Designing a minibinder for a stress-response A/B barrel protein

The target is a stress-response A/B barrel domain-containing protein from Mycobacteriales.

Target sequence: MPVIHVVTFTFAPDVADEVMADLGAALDDFAPRTGAIRYYHGPDIGVRDGNAHYAVTAVFEGRNAFLDYISDPEHLRLIRDKVAPHLQSRSAVQFDVAPDGFNSPRDAAVFGSAR

Starting binder: QETPEEREKKNYRIFYRLFNEAESRSKNAEEAMRLFEELLRRKVSDEEAFEDILELADLALFMGI

Modelled complex:
């Protein structure tokens, strides 16, 4: 069963823009090796004050693929070097999703769900 | 004489085995960290290695991307 992973970060108030840009570049480089079906990340777009600063959301084939990702040595080095020095708070959730992944009746009807 | 790379690989192997055990036996990150540290203290007596391996668990449990 596919797993959706969502995590948000809030960095120290004086964090430089270069820190988030450097993190983004490192995640772009790492993305093909995560084992994720989909891997998205980016800074908050600034619509509201008080939002987290940065997010990652990804889709894994299942629980084991996510667990391999979380313990991957490249992932751990990235955290140590790019995230841990600046991290103020973190919030995360993982949840199961049906293989078709559609939450809209319109999308399900359009693609002719054969499930 | 052990290279930095060989030391890192050795430390990762210990981390991986103990982390999988701690995760499988725990309900949450705090419990997993306590169990991981307990298992690690029984396994590794070298203080530098102990601290390096403990850092890997801390990163995985509390700072994961």
């Amino acid at each position: 069963m596919p797993v959706i992973h969502v995590v948000t970060f809030t960095f120290a108030p004086d964090v430089a823009d270069e820190v988030m840009a450097d993190l983004g570049a490192a995640l772009d480089d790492f993305a093909p090796r995560t084992g994720a079906i989909r891997y998205y990340h980016g800074p908050d777009i600034g619509v509201r004050d008080g939002n987290a600063h940065y997010a990652v959301t990804a889709v894994f084939e299942g629980r084991n693929a996510f667990l391999d990702y979380i313990s991957d040595p490249e992932h751990l080095r990235l955290i140590r070097d790019k995230v841990a020095p600046h991290l103020q708070s973190r919030s995360a959730v993982q949840f199961d999703v049906a293989p078709d992944g559609f939450n809209s009746p319109r999308d399900a009807a359009v693609f002719g769900s054969a499930r | 004489q052990e290279t930095p790379e060989e030391r890192e690989k050795k430390n990762y192997r210990i981390f991986y085995r103990l982390f999988n055990e701690a995760e499988s036996r725990s309900k949450n990150a705090e419990e997993a960290m306590r169990l991981f540290e307990e298992l690690l203290r029984r396994k590794v007596s070298d203080e530098e290695a102990f601290e390096d391996i403990l850092e890997l668990a801390d990163l995985a449990l509390f700072m994961g991307i």

All structures and effects of sequence changes here are computed predictions, not measurements.

Problem: After the swaps Tyr12Trp/Leu59Ile/Met63Val/Ile65Val, how well does this binder bind?

Solution: Probably far less well, and no reliable complex emerges. Originally, binder Ile65 nestles among target Phe9, Leu27, Ile79 and Val83, while binder Tyr12 hydrogen-bonds to the backbone of target Ser71. Either site may suffer, but no single swap can be blamed.

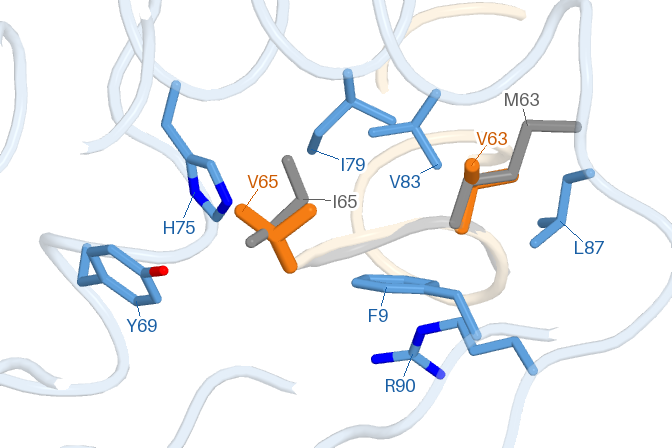
Ile65Val and Met63Val near target Phe9, Val83 and Leu87, with old side chains gray, new ones orange and target residues blue. Dashes in these pictures mark polar contacts in a single prediction; a bond that most other predictions lack is treated as absent in the text.

Problem: Where does Phe15Asn/Gly64Trp stand relative to the running best, still the starting binder?

Solution: Far behind, in prediction, with its placement uncertain. Binder Phe15 normally lies against target Ser71 and Leu76, and the backbone of binder Gly64 hydrogen-bonds to target Arg90. Losing the ring or crowding the loop could be responsible.

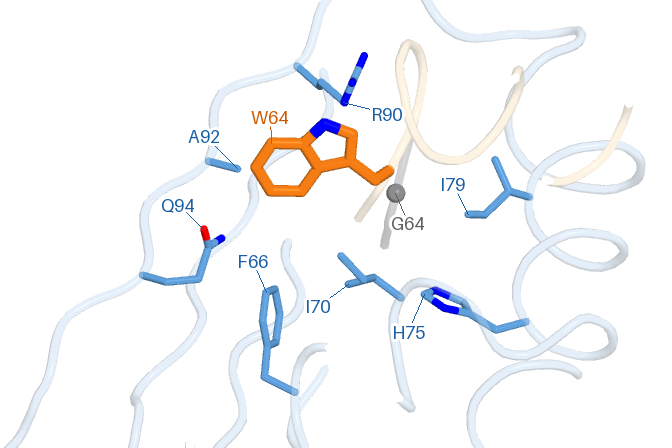
Gly64Trp near target Phe66, Ile70 and Arg90.

Problem: How would Phe19Asn/Met63Tyr change the interaction with the target?

Solution: It would likely weaken it greatly, leaving no dependable binding arrangement. Beforehand, binder Phe19 rests on target Ser71, and binder Met63 on target Ala84 and Leu87. This variant cannot separate the two effects.

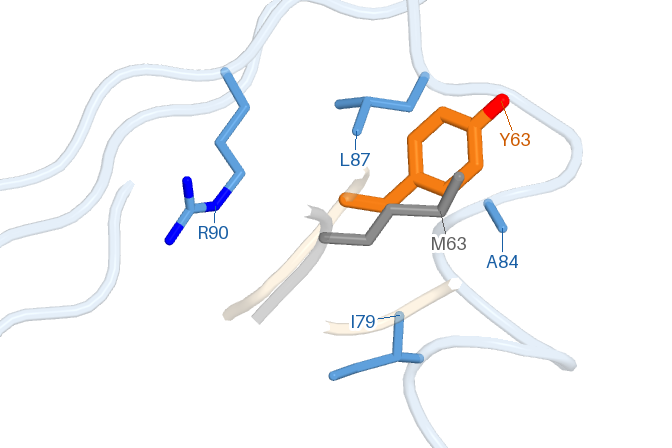
Met63Tyr near target Ala84 and Leu87.

Problem: The Ala60Leu variant and the running best bind about equally. True or false?

Solution: False; the variant is predicted to bind far worse and has no clear placement. Ala60, in the binder's third helix, only grazes target Ile70 and Leu76. There may be no room for a larger side chain.

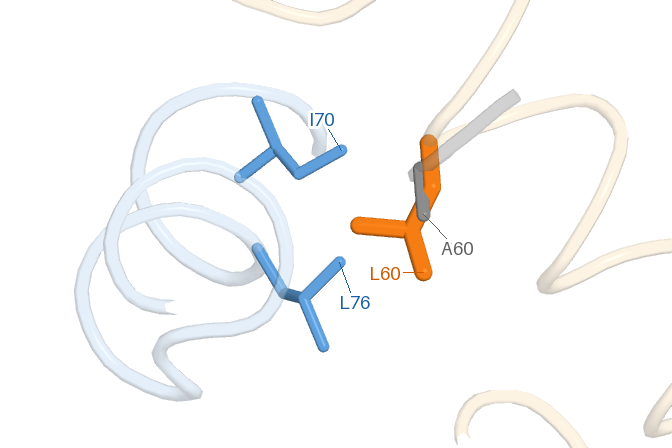
Ala60Leu near target Ile70 and Leu76.

Problem: How does Tyr16Leu look for binding?

Solution: Promising: predicted binding improves, and the swap is kept. Tyr16, in the binder's first helix, brushes target Asp68 and Ser71, whereas leucine brushes only Ser71. These faint contacts do not explain the gain.

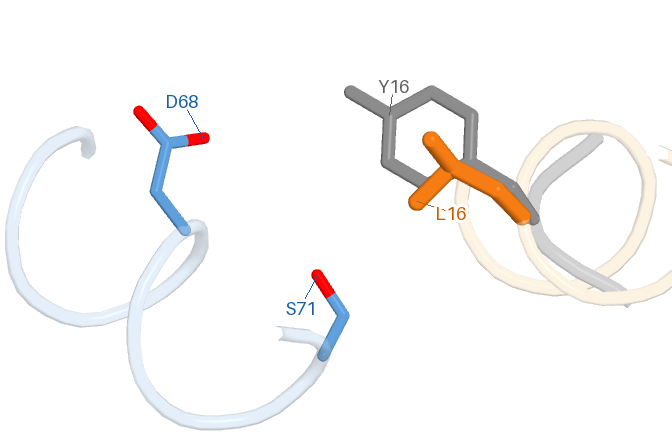
Tyr16Leu near target Asp68 and Ser71.

Problem: Would Leu59Asp be a step backward for this binder?

Solution: No, the prediction is more like standing still, and leucine stays. From the binder's third helix it touches target Leu76, Ile79 and Arg80, of which aspartate keeps only Ile79. Binder Leu56 also loses target Leu76, and binder Ile65 its hydrogen bond to target Tyr69. Why these losses cost so little is unclear.

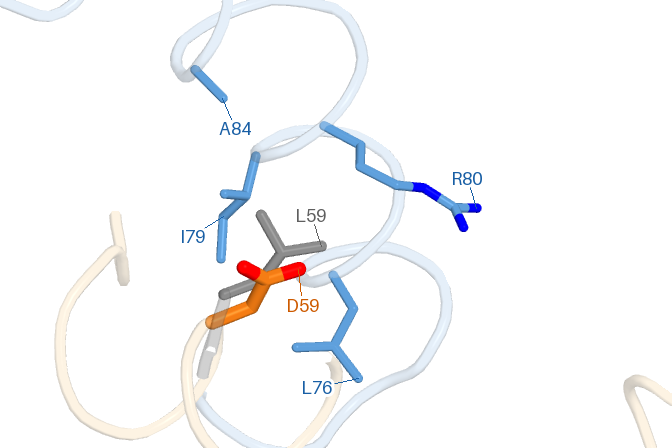
Leu59Asp near target Leu76, Ile79 and Arg80.

Problem: After Phe15Trp, how well does this binder bind?

Solution: Probably much less well, with no convincing fit. Binder Phe15 sits against Ser71 and Leu76 on the target's helical surface, where tryptophan's double ring may be too bulky.

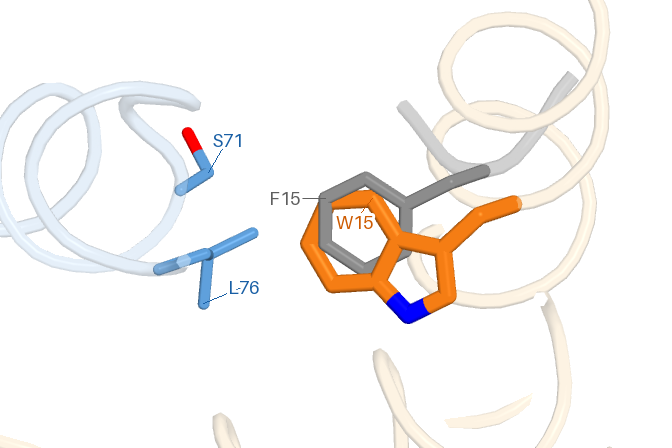
Phe15Trp near target Ser71 and Leu76.

Problem: Where does Ile65Arg stand relative to the running best?

Solution: Far behind in predicted binding, without a credible complex. The binder's terminal isoleucine occupies a pocket lined by target Phe9, Leu27, Val56, Leu78, Ile79 and Val83. A long, charged side chain presumably suits these greasy walls poorly.

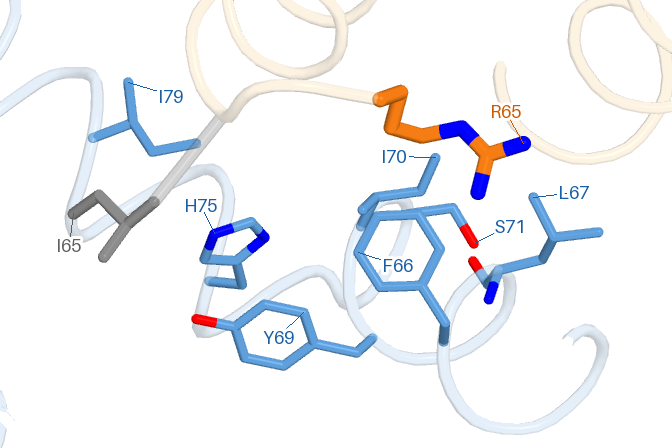
Ile65Arg, overlaid on the earlier pose, near target Tyr69, His75 and Ile79.

Problem: How would Glu8Trp/Tyr12Phe change the interaction?

Solution: It is expected to weaken sharply, and the binder's position becomes uncertain. Binder Glu8 skims target Arg77, while binder Tyr12 touches target Pro73 and hydrogen-bonds to target Ser71. The swaps remove a negative charge and a hydroxyl, and either could matter.

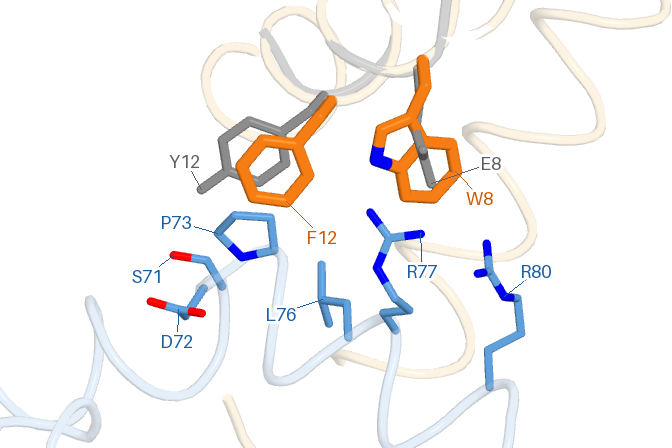
Glu8Trp/Tyr12Phe, overlaid on the earlier pose, near target Ser71, Pro73 and Arg77.

Problem: The Glu8Val variant and the running best bind about equally. True or false?

Solution: False; modelled binding is far worse, with no trustworthy placement. Although binder Glu8 hardly reaches target Arg77, its charge may complement the arginines there. Valine also tends to suit helices less well.

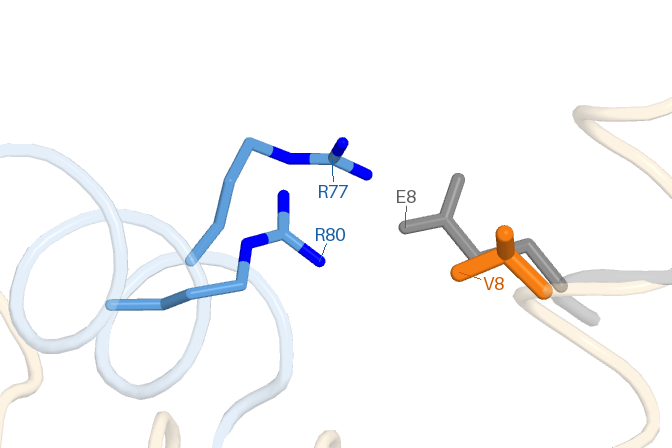
Glu8Val, overlaid on the earlier pose, near target Arg77 and Arg80.

Problem: How does Met63Tyr alone look for binding?

Solution: Promising: computed binding improves, making this the running best. Like methionine, tyrosine in the binder's terminal loop meets target Ala84 and Leu87. Its ring may cover them better, though some neighboring contacts vanish, including binder Ile65's hydrogen bond to target His75. This points to Phe19Asn as the trouble in the earlier pair, albeit in a slightly different background.

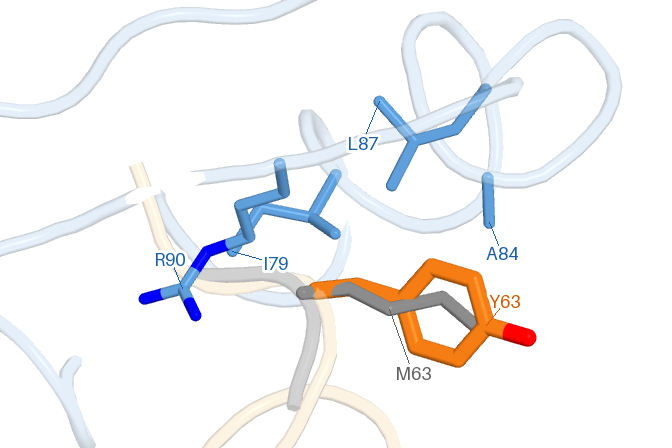
Met63Tyr near target Ile79, Ala84 and Leu87.

Problem: Would Tyr63Trp be a step backward?

Solution: Yes, predicted binding worsens. Tryptophan still meets target Ala84 and Leu87, but binder Ile65 loses target Leu27 while regaining its bond to target His75. The larger ring may shift the binder's tail in the pocket.

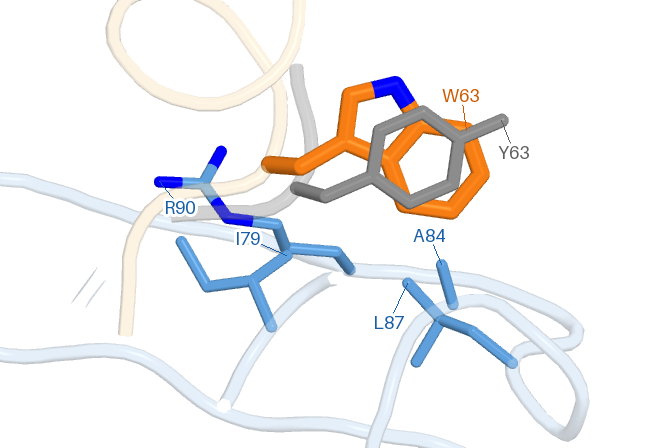
Tyr63Trp near target Ala84 and Leu87.

Problem: After Leu59Tyr/Gly64Ser, how well does this binder bind?

Solution: Probably better than before, and both swaps carry forward. Binder Tyr59 keeps target Ile79 and Arg80 and extends to Ala84. Binder Ser64 retains the backbone hydrogen bond to target Arg90, adds one through its hydroxyl, and touches target Ile70. Elsewhere, binder Glu23 now reaches target Leu67. Either swap could supply the gain.

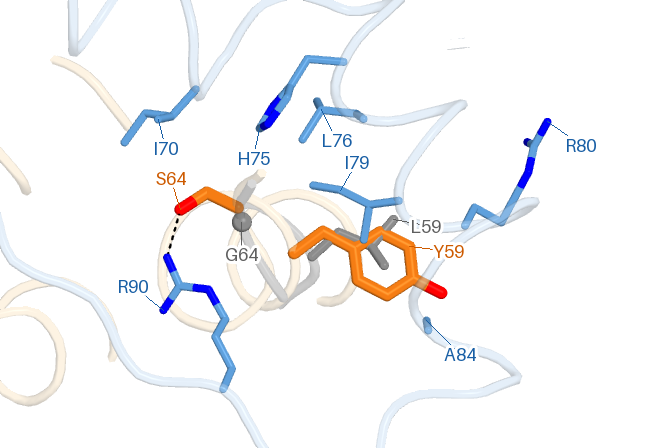
Leu59Tyr/Gly64Ser near target Ile70, Ala84 and Arg90.

Problem: Where does Phe19Ala/Tyr59Val stand relative to the running best?

Solution: Far behind, as modelled, with no settled arrangement. Binder Phe19 covers target Ile70 and Ser71, and binder Tyr59 spans target Ile79, Arg80 and Ala84. Smaller side chains plausibly leave gaps at one or both patches.

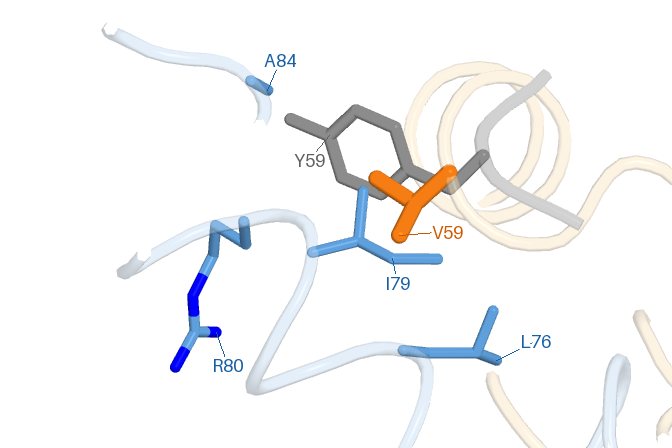
Tyr59Val, overlaid on the earlier pose, near target Ile79, Arg80 and Ala84.

Problem: How would Glu30Asn/Leu56Met/Phe62Gly/Tyr63Gly change the interaction?

Solution: It would probably weaken it severely. Binder position 30 still has no lasting contact, binder Met56 keeps target Leu76, and binder Gly62 gains a backbone hydrogen bond to target Arg90. Binder Gly63, however, gives up tyrosine's packing against target Ile79, Ala84 and Leu87. Lost packing and a floppier tail are possible causes.

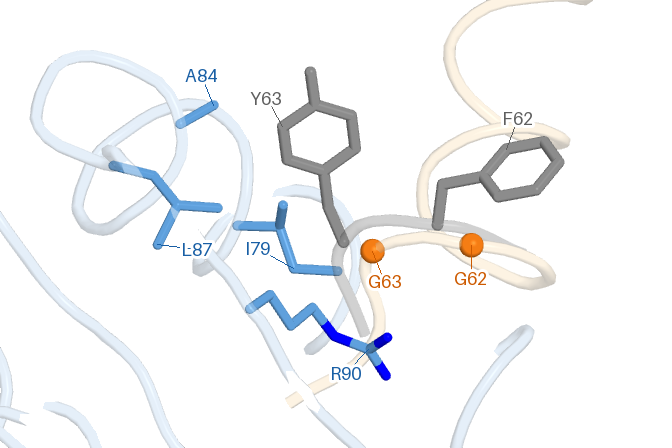
Phe62Gly and Tyr63Gly near target Ala84, Leu87 and Arg90.

Problem: The Glu23Thr/Ser24Ala/Leu39Tyr/Tyr63Met variant and the running best bind about equally. True or false?

Solution: False; the variant is predicted to bind better and becomes the running best. Binder Thr23 keeps target Leu67, and binder positions 24 and 39 still make no stable contact. Binder Met63 holds target Ala84 but loses Ile79 and Leu87. The contacts neither explain the gain nor single out a swap.

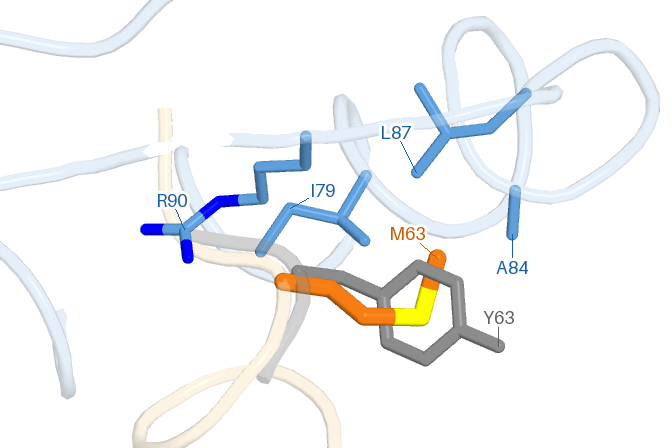
Tyr63Met near target Ile79, Ala84 and Leu87.

Problem: How does Glu48Ala look for binding?

Solution: Unremarkable, with predicted binding about unchanged, so glutamate stays. Neither side chain at this spot in the binder's third helix steadily engages the target.

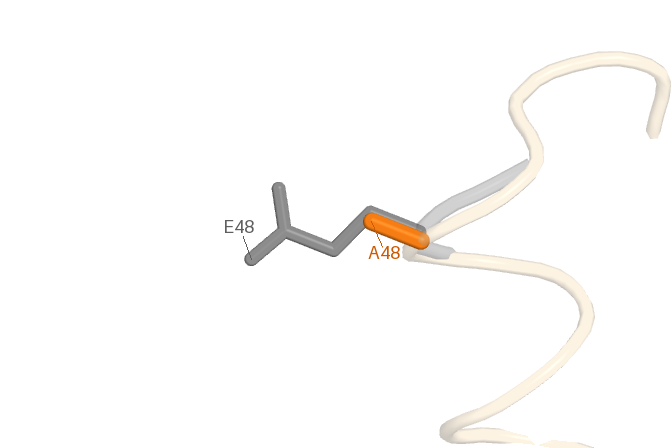
Glu48Ala, with no target residue close enough to draw.

Problem: Would Arg42Glu/Glu47Pro be a step backward?

Solution: No, it is predicted to stand about still, and the swaps are not kept. These positions in the binder's second and third helices lack persistent target contacts before and after, which may explain their tolerance.

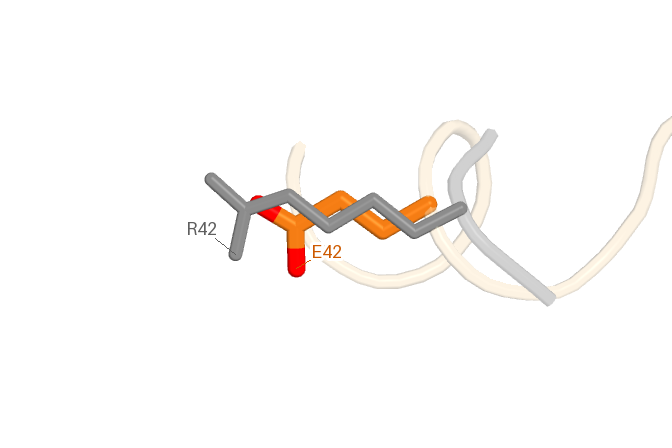
Arg42Glu, with no target residue close enough to draw.

Problem: After Tyr12Met/Leu16Ser/Phe19Trp/Ile65Thr, how well does this binder bind?

Solution: Probably far less well, and it cannot be placed reliably. The binder loses the tyrosine that bonds to target Ser71, enlarges the ring against target Ile70, and offers polar threonine to the greasy pocket around target Phe9. Their separate effects are unknown.

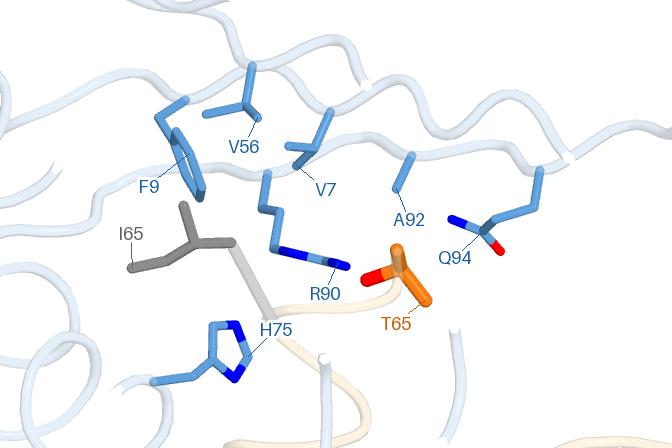
Ile65Thr, overlaid on the earlier pose, near target Val7, Phe9 and Val56.

The overall best carries Tyr16Leu/Glu23Thr/Ser24Ala/Leu39Tyr/Leu59Tyr/Gly64Ser. It has a confidently modelled interface and is predicted to bind far better than the starting binder.

Final sequence: QETPEEREKKNYRIFLRLFNEATARSKNAEEAMRLFEEYLRRKVSDEEAFEDILELADYALFMSI

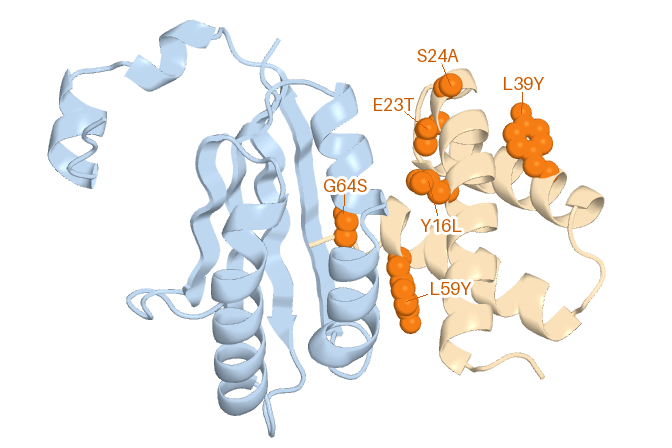
The final complex, with the target pale blue, the binder pale orange and side chains that differ from the start as orange spheres.

The predictions favor a binder ending in hydrophobic Ile65, its side chain among target Phe9, Leu27, Leu78, Ile79 and Val83, and its backbone hydrogen-bonded to target His5, Tyr69 and His75. Just upstream, they favor the pairing of binder Ser64, which bonds to target Arg90, with binder Tyr59, which lies across target Ile79, Arg80 and Ala84. Binder position 63 suits methionine or tyrosine, with tyrosine ahead when compared alone.

Along the binder's first helix, the predictions favor keeping Glu8, which ends up in a salt bridge with target Arg80, and the aromatic Tyr12, Phe15 and Phe19. These rings cover target Ile70, Ser71, Pro73 and Leu76, with binder Leu56 also touching Leu76. Leucine is preferred to tyrosine at binder position 16.

The swaps to avoid on their own evidence are Ile65Arg, Glu8Val and the enlargements Phe15Trp, Ala60Leu and Tyr63Trp. Combined swaps also caution against replacing binder Tyr12 or Phe19, or putting glycines at 62 and 63. The changes tried at binder positions 42, 47 and 48 make little predicted difference.